A methionine on a short helix is the most distinctive residue of this site. Its long, flexible, oily side chain lies between a hydrophobic strand and a loop with several polar groups. The target is a 6-phosphogluconate dehydrogenase NADP-binding domain-containing protein from Halomonas aquamarina, and the sequence here may be just one domain of it. The binder is a 122-residue nanobody. Every structure and outcome below comes from prediction, and none has been measured in an experiment.

Target sequence: MKQERIGFIGLGLMGKEMARHILRCGYPLTVLAHRNRSPLEAPCQEGATEVSTPAEMAKNSDIVFICVQTSEQVSEIVSGTESLMDGINT

Starting nanobody: QVQLVESGGGSAQPGGSLRLSCAVSGSTFSINYMGWFRQAPGKQRELVARIFSKGGSINYADSVKGRFTISRDNGWNTVYLQSNSLKPEDSAVYYCNVLIFDSSFNVLRWYWGQGTQVTVSS

The two are predicted to dock like this:
């Protein structure tokens, strides 16, 4: 059966709960590495795959959710360095 | 539900032309870009041409510059690829590709067509 591959960026309080819900629904989930490792522990134990950059995430995802606080952060993730747009160029 | 329908593929002689079309329906969100990728047997999928909604900028692969032209209708319902001066190296499956950004939920979705074969005889 075909399932959409989901990438998730932003594992704050709301993001963590959304990511766990996605996993419980059975979707393949990729999460973005962060200096603070604590939010990544439960998703990765539950089967999420970790990647180092938004570009890597884009290569492994059909849909990407971005749960961060500011539009400037969204812009950097989408079109900044090693961005989601960089990952789809190949 | 977004649907992409490609047409215009087929066979051509070297030096010939084909016009590919992709009809995009069902989108209620902002299109970030429309474009074309291609994949030849044994090769990775590569960008051919892409047109962005913001500013109208266009990217072409170096291998097609001056020979291929991407365009779209005013409503962003159809993207076209006018493929001139075709070479055997252009033979591939051509895929329509659309990036949609739903800013209300900060969600990005890539949509791909089923592909249309372009074959340029040697």
């Amino acid at each position: 059966m075909k399932q959409e591959r989901i990438g998730f960026i932003g594992l704050g309080l709301m993001g963590k709960e959304m990511a766990r819900h996605i996993l419980r629904c059975g979707y393949p989930l990729t999460v973005l590495a962060h200096r603070n490792r604590s939010p990544l522990e439960a998703p990765c134990q539950e089967g999420a795959t970790e990647v180092s950059t938004p570009a890597e995430m884009a290569k492994n995802s059909d849909i990407v959710f971005i749960c961060v606080q500011t539009s400037e952060q969204v812009s950097e993730i989408v079109s900044g360095t090693e961005s989601l747009m960089d990952g789809i160029n190949t | 539900q977004v649907q992409l329908v490609e047409s215009g593929g087929g066979s051509a002689q070297p030096g010939g032309s084909l016009r590919l079309s992709c009809a995009v329906s069902g989108s209620t969100f902002s299109i970030n870009y429309m474009g074309w990728f291609r994949q030849a047997p044994g090769k990775q999928r590569e960008l051919v041409a892409r047109i962005f909604s913001k500013g109208g900028s266009i990217n072409y692969a170096d291998s097609v510059k001056g020979r291929f032209t991407i365009s779209r209708d005013n409503g962003w319902n159809t993207v076209y690829l006018q493929s001139n001066s075709l070479k055997p190296e252009d033979s591939a499956v051509y895929y329509c590709n659309v990036l949609i950004f739903d800013s209300s939920f900060n969600v990005l979705r890539w949509y791909w067509g089923q592909g249309t074969q372009v074959t340029v005889s040697s």

Residues are numbered sequentially along each chain, with no antibody numbering scheme. At the start, the nanobody's CDR3 runs along the target's strand, with N106, L108 and W110 forming backbone hydrogen bonds to I66, V64 and D62. Between them, V107 rests on the target's F65 and R109 makes a salt bridge with its E4. The methionine, M85, is covered by the binder's Y33, F52 and L99, while R50 hydrogen-bonds to the target's N89.

Each trial makes one substitution in the template, meaning the best design so far, and is judged against it.

## Trial 1: N32I

N32I, in CDR1, scores above the starting design. The original asparagine only grazes the target's M85, whereas isoleucine settles against it. A branched hydrocarbon is a natural partner for methionine, and it has no amide to pull out of water, which probably explains the gain.

The neighbors adjust as well. The binder's Y33 and L99 let go of M85, L99 picks up the target's I88, and R50 loses its hydrogen bond to N89. N32I joins the template.

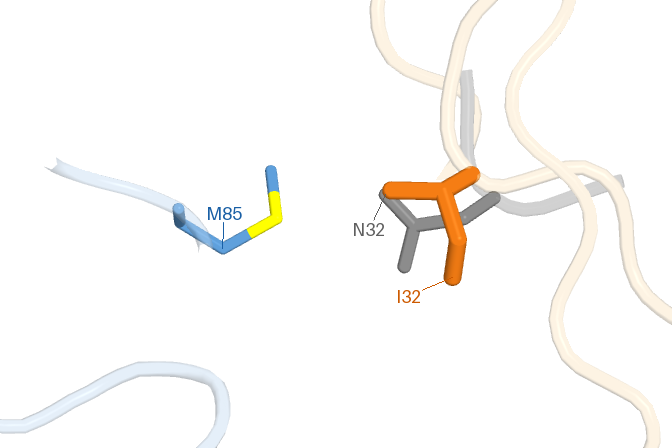
N32I next to the target's M85, with the old side chain in gray, the new one in orange and the target in blue. Throughout, dashed lines are the polar contacts of just the one model drawn; the description keeps to bonds found in a majority of the models.

## Trial 2: L108A

Substituting L108A in CDR3 gives a design that underperforms the template in silico. The leucine contributes a backbone hydrogen bond to the target's V64 and a side-chain contact with L84. Alanine could in principle keep the first, but has little reach for the second. The variant cannot be placed reliably on the target, so its actual contacts are unknown, and L108 stays for the next trial.

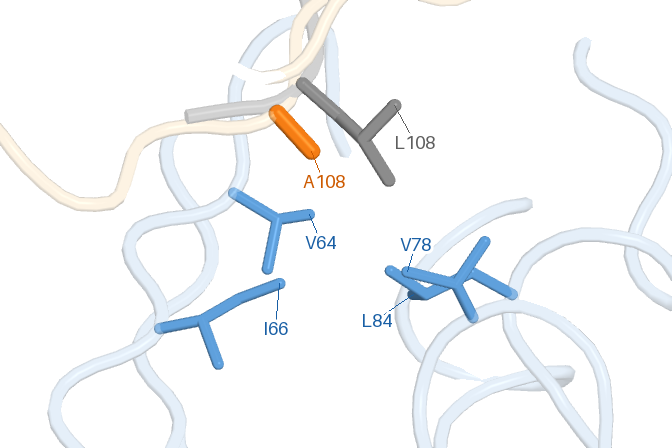
L108A with the target's V64, I66, V78 and L84.

## Trial 3: D102N

D102N, also in CDR3, is predicted to stabilize the complex. Neither the aspartate nor the asparagine keeps a lasting contact with the target, so the contacts do not explain the result. The substitution removes a negative charge while nearly preserving shape, which might matter near a target with acidic residues or might alter how the loop sits. The template becomes N32I/D102N.

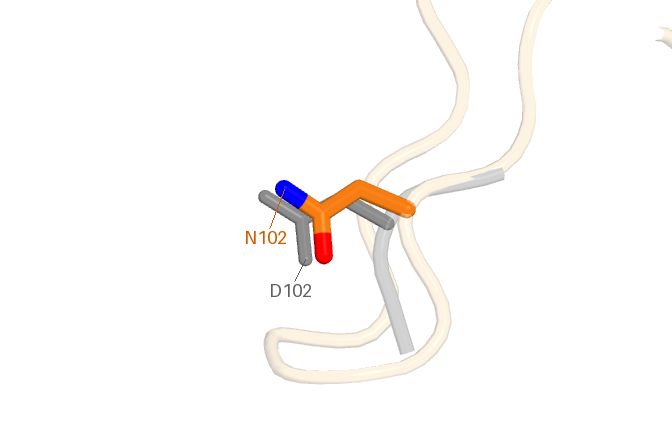
D102N, with no target residue near enough to be drawn.

## Trial 4: L99Y

With L99Y, the design scores far below the template. Leucine at this CDR3 position leans on the target's I88, one aliphatic side chain against another. Tyrosine brings a rigid ring and a hydroxyl that needs a partner, and either could be hard to accommodate here. No dependable binding pose emerges to check that idea, and the leucine is kept.

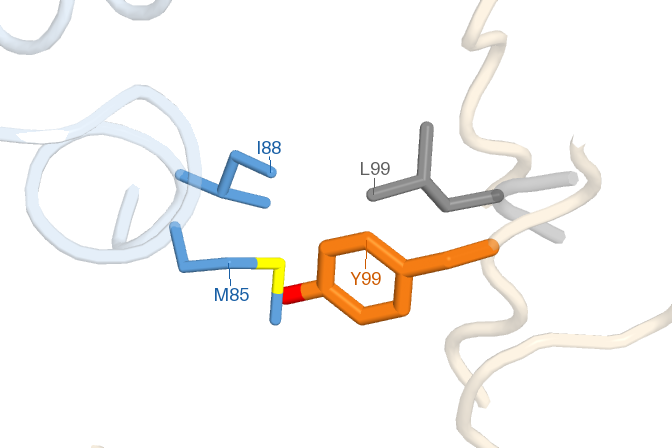
L99Y near the target's M85 and I88.

## Trial 5: N59W

The CDR2 substitution N59W is predicted to destabilize the complex by a wide margin. Asparagine only brushes the target's N89, and the much larger tryptophan does no more than that.

The differences appear elsewhere. The binder's L108 gains a contact with I66, but L99 leaves I88, and R50 loses the hydrogen bond it makes to the I88 backbone in the current template. The bulky ring seems to disturb the binder's hold on the target's loop while adding nothing useful of its own. N59 remains.

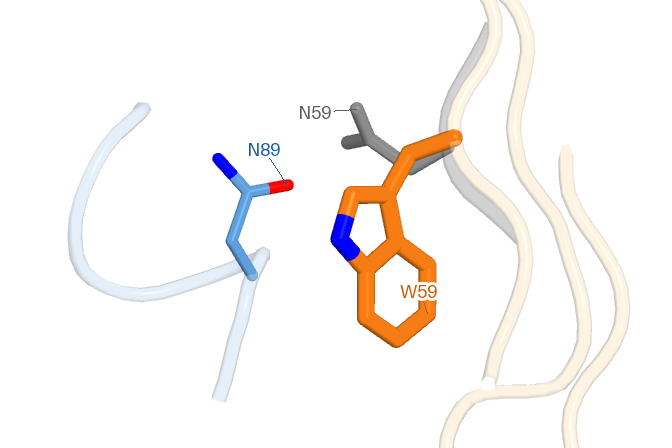
N59W beside the target's N89, with the old binder laid onto the new pose.

## Trial 6: V107A

V107A scores below the template. The valine, in the stretch of CDR3 that pairs with the target's strand, lies against F65. Alanine still touches F65 and also contacts I63, so the contacts alone do not account for the decline.

One plausible reason is that valine, being branched close to the backbone, favors an extended strand and buries more nonpolar surface. Touching more residues need not mean fitting them better. The template keeps V107.

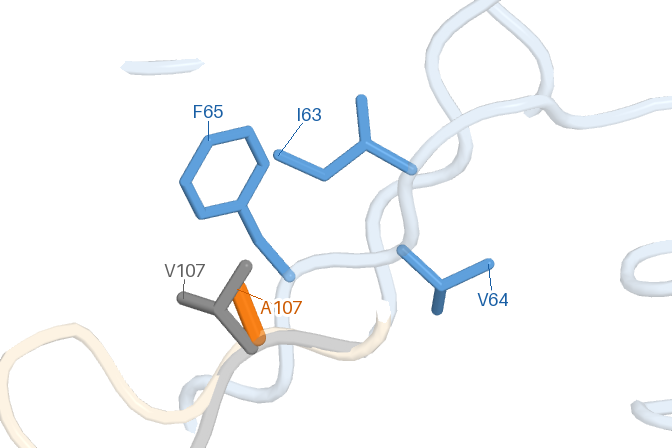
V107A against the target's I63, V64 and F65.

## Trial 7: L99F

In silico, L99F greatly underperforms the template. Phenylalanine reaches both M85 and I88 on the target, where leucine contacts I88, but the binder shifts its pose. L108 gains contacts with the target's I66 and V78, and W110 with L84. Meanwhile I32 comes off M85, R50 loses the I88 backbone, and N106 no longer lies against I66.

Phenylalanine lacks tyrosine's hydroxyl and still fares poorly, which suggests that the ring itself is a poor fit at position 99. The substitution is dropped.

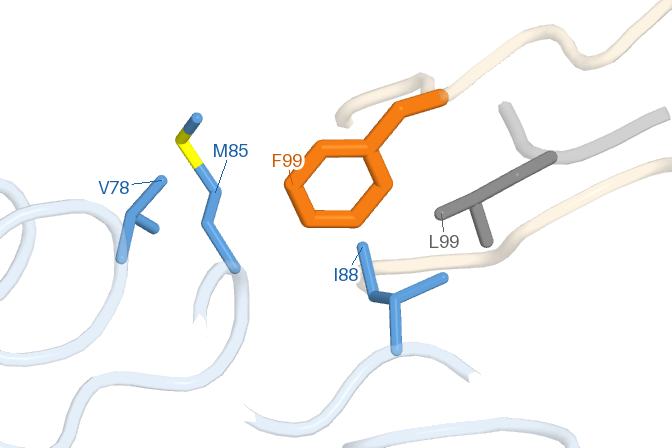
L99F among the target's V78, M85 and I88.

## Trial 8: W110V

The W110V variant scores below the template. Tryptophan at this end of CDR3 spreads across the target's A58, S61, D62, V64 and I88, bridging the strand and its surroundings. Valine preserves the backbone hydrogen bond to D62 but none of that packing, and R50 also loses its bond to the I88 backbone.

Strand pairing can evidently survive without the indole ring, so the cost probably comes largely from the surface left uncovered. W110 is retained.

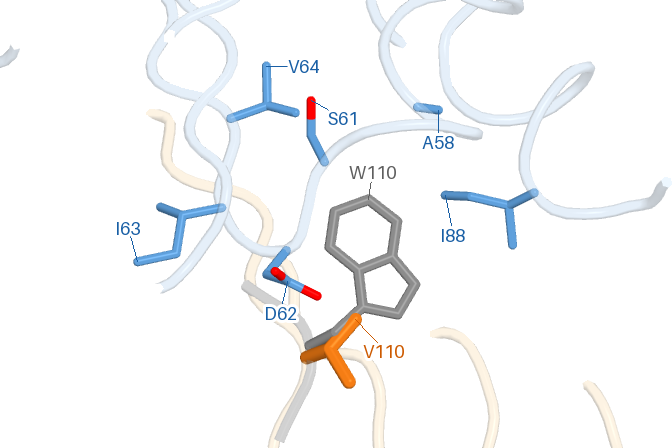
W110V with the target's A58, S61, D62, I63, V64 and I88.

## Trial 9: R50S

A large predicted destabilization of the complex follows from R50S, in CDR2. Arginine extends to the target's loop and hydrogen-bonds to the backbone of I88, a role that suits its long arm and donor-rich tip. Serine can form hydrogen bonds too, but is probably too short to span the gap. The variant's position on the target is uncertain, and R50 stays.

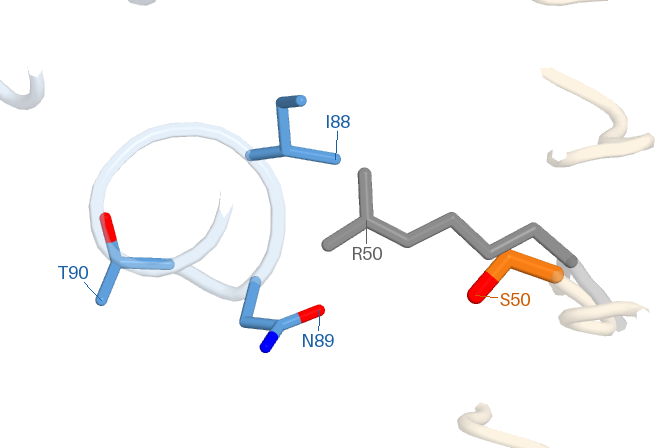
R50S near the target's I88, N89 and T90, with the variant laid onto the earlier design's pose.

## Trial 10: R109K

R109K scores about level with the template. The CDR3 arginine forms a salt bridge with the target's E4 and lays its side chain against I63. Lysine keeps the I63 contact without the salt bridge.

That particular ion pair therefore looks dispensable, at least when the replacement is also long and positively charged. With nothing gained, the template keeps its arginine.

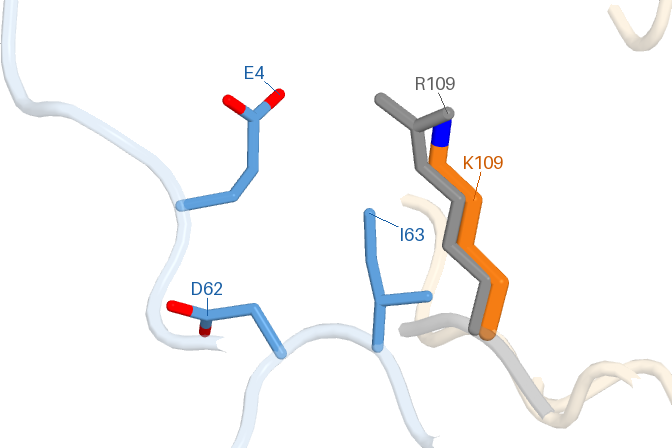
R109K beside the target's E4, D62 and I63.

## Trial 11: W110F

W110F is predicted to destabilize the complex severely. Phenylalanine might seem a gentle replacement for the tryptophan that covers the target's surface from A58 to I88, but it is smaller and lacks the indole NH. Its complex is too uncertain to read contacts from.

Valine costs less at this position, so the outcome does not simply follow size or aromatic character. Both results point to a preference for tryptophan itself, which remains in place.

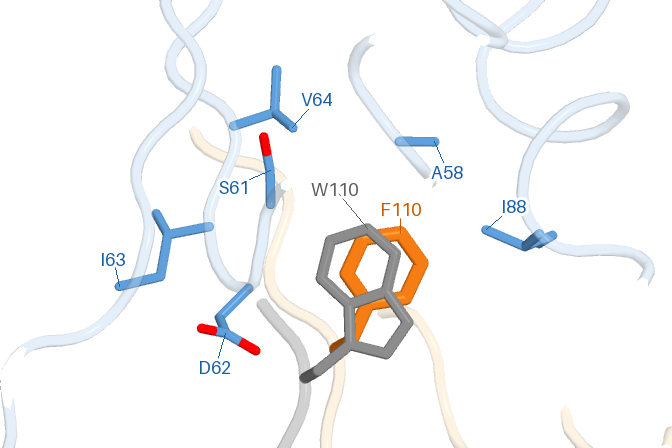
W110F with the target's A58, S61, D62, I63, V64 and I88.

## Trial 12: R50M

The design carrying R50M falls far below the template's score. Methionine offers much of arginine's length, but has no charge and no side-chain donor for the target's I88 backbone. As with serine, no trustworthy pose is found.

Taken together, the two variants suggest that position 50 needs reach and a polar, positively charged tip in the same side chain. R50 is kept.

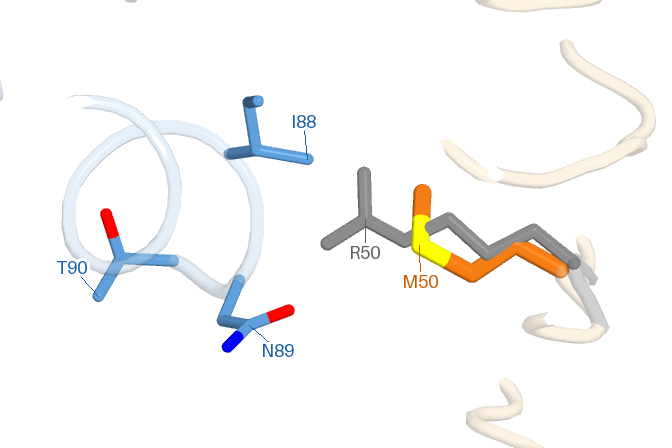
R50M near the target's I88, N89 and T90, with the variant laid onto the earlier design's pose.

## Trial 13: L108A

L108A, now made in the N32I/D102N template, outperforms it in silico by a wide margin. Alanine keeps the backbone hydrogen bond to the target's V64, gives up leucine's contact with L84, and the pose shifts. The binder's framework residue F37 now meets I88, while Y33 and L99 leave it. R50 trades the I88 backbone for hydrogen bonds to the backbones of D86 and G87.

The smaller side chain may give the binder room to reseat against the end of the helix. Yet the same substitution scores below its template in trial 2, and the only sequence difference is D102N. The contacts do not reveal how the two positions interact, so the benefit should be read as specific to this background. The template becomes N32I/D102N/L108A.

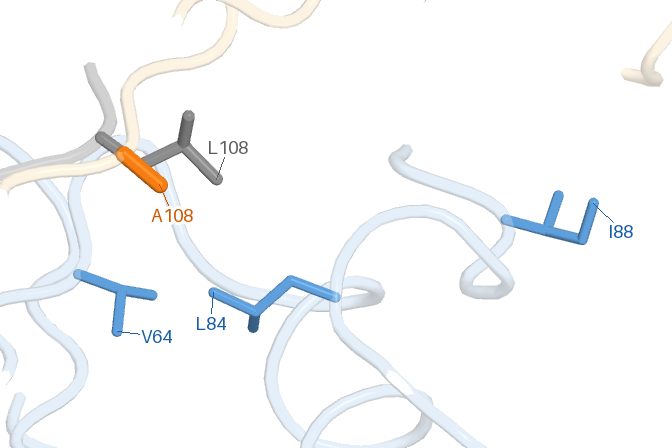
L108A with the target's V64, L84 and I88.

## Trial 14: R109L

R109L scores far below the new template. Arginine's salt bridge to the target's E4 and its contact with I63 both disappear, and leucine lies against F65 in a different binding pose.

Since lysine loses the salt bridge at no apparent cost, that bond alone is an unlikely explanation. A long, flexible, positive side chain may help hold CDR3 in place, whereas leucine may favor another hydrophobic contact. R109 stays.

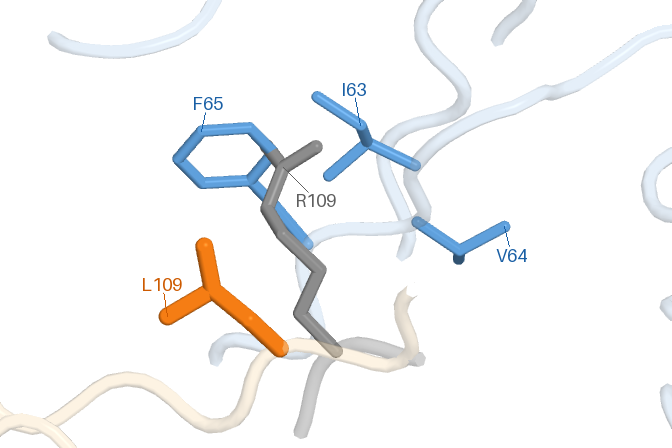
R109L by the target's I63, V64 and F65, with the old binder laid onto the new pose.

## Trial 15: L99V

The prediction for L99V is a strongly destabilized complex. In the current template, leucine sits against the target's M85. Valine, a carbon shorter, makes only glancing contact with V78 and I88.

The binder's Y33, F52 and F101 gain contacts with M85, S79 and I66, respectively. However, I32 loses M85, F37 loses I88, and R50 loses the D86 backbone. A small change in reach appears to unsettle much of the interface, and L99 is retained.

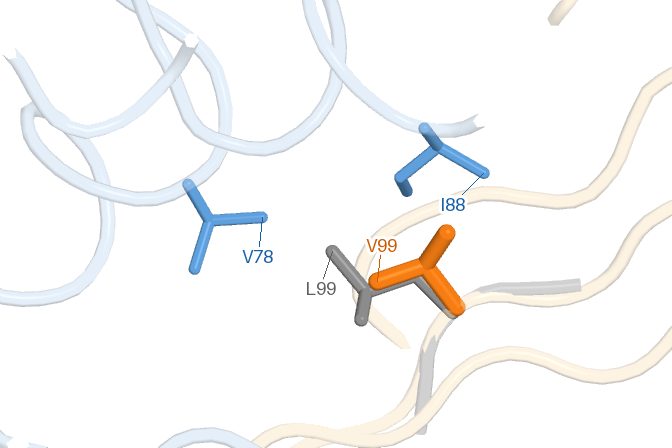
L99V near the target's V78 and I88, with the old binder laid onto the new pose.

## Trial 16: L99A

L99A also heavily underperforms the template in silico. It cuts the side chain that meets the target's M85 down to a methyl group, probably leaving a gap, though the pose is too doubtful to confirm this.

Larger rings and smaller aliphatic groups have all fared much worse at position 99. Leucine's particular length and branching seem to be what fits, and it stays.

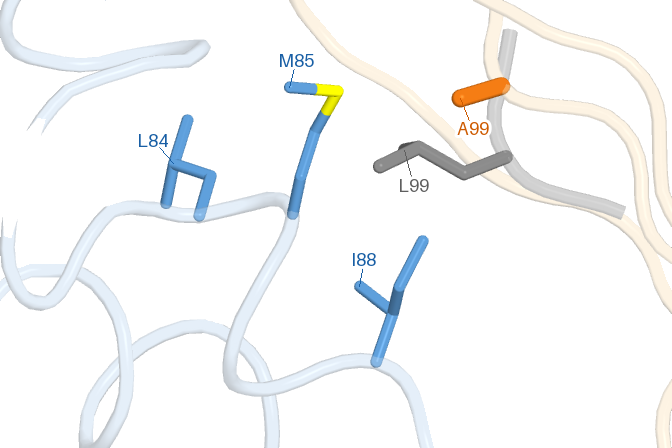
L99A with the target's L84, M85 and I88.

## Trial 17: I32W

I32W yields a score far below the template's. Isoleucine now contacts both V78 and M85 on the target, and tryptophan touches the same pair.

Around it, the binder's Y33 and W110 gain I88 and F37 gains N89, but F101 leaves V78 and R50 loses its bonds to the D86 and G87 backbones. The large ring probably pushes its neighbors out of their preferred arrangement. The template keeps I32.

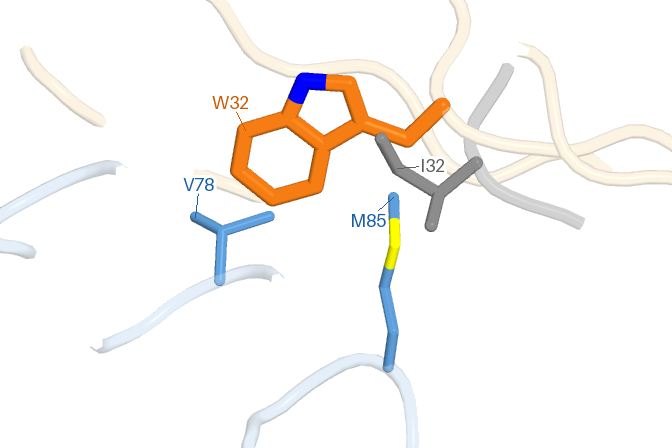
I32W against the target's V78 and M85.

## Trial 18: I32N

Restoring the original residue with I32N is predicted to destabilize the complex. Asparagine contacts the target's M85 but does not keep isoleucine's contact with V78, and the binder's Y33 gaining M85 does not make up for it.

This agrees with trial 1 in a different background: a medium-sized nonpolar side chain appears to suit this spot better than an amide. I32 remains.

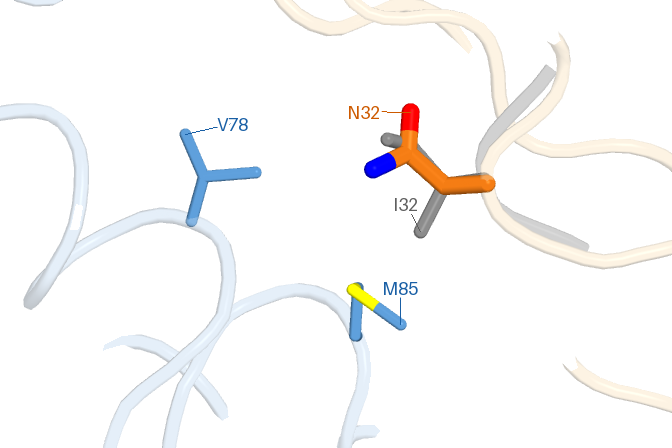
I32N with the target's V78 and M85.

## What the target wants

The best design overall is N32I/D102N/L108A, from trial 13. It scores far above the starting nanobody, and its interface is predicted with confidence.

Final sequence: QVQLVESGGGSAQPGGSLRLSCAVSGSTFSIIYMGWFRQAPGKQRELVARIFSKGGSINYADSVKGRFTISRDNGWNTVYLQSNSLKPEDSAVYYCNVLIFNSSFNVARWYWGQGTQVTVSS

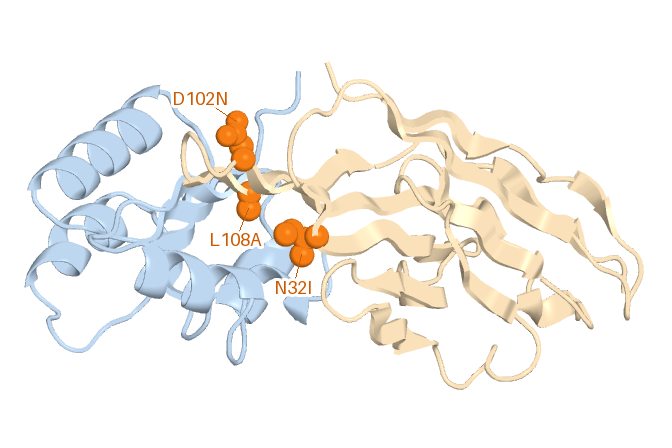
The whole final complex, with the target in pale blue, the binder in pale orange and the side chains that differ from the start as orange spheres.

Along the target's strand, the predictions favor a CDR3 that pairs backbone to backbone, through N106, A108 and W110 to I66, V64 and D62. They prefer valine to alanine at binder position 107, over I63 and F65, and a long positive side chain at 109. Tryptophan is favored at 110, where it finally covers A58, S61, D62, V64, L84 and N89. Alanine at 108 is preferred only alongside N102, which has no steady target contact itself.

Around the target's M85 and V78, the predictions favor closely fitted aliphatic side chains: isoleucine at binder position 32 and leucine at 99. The binder's F52 and F101 complete this patch, although neither is varied here.

At the end of the helix, arginine is favored at binder position 50, hydrogen-bonding to the backbones of the target's M85, D86 and G87. The binder's F37, N97 and W112, also untested, meet the loop from I88 to T90.

The predictions argue against tryptophan at binder positions 32 and 59, aromatic or shorter side chains at 99, uncharged replacements at 50 and 109, and smaller substitutes for W110. On this target they favor side chains that fit the space precisely, and extra bulk does not help anywhere it is tried.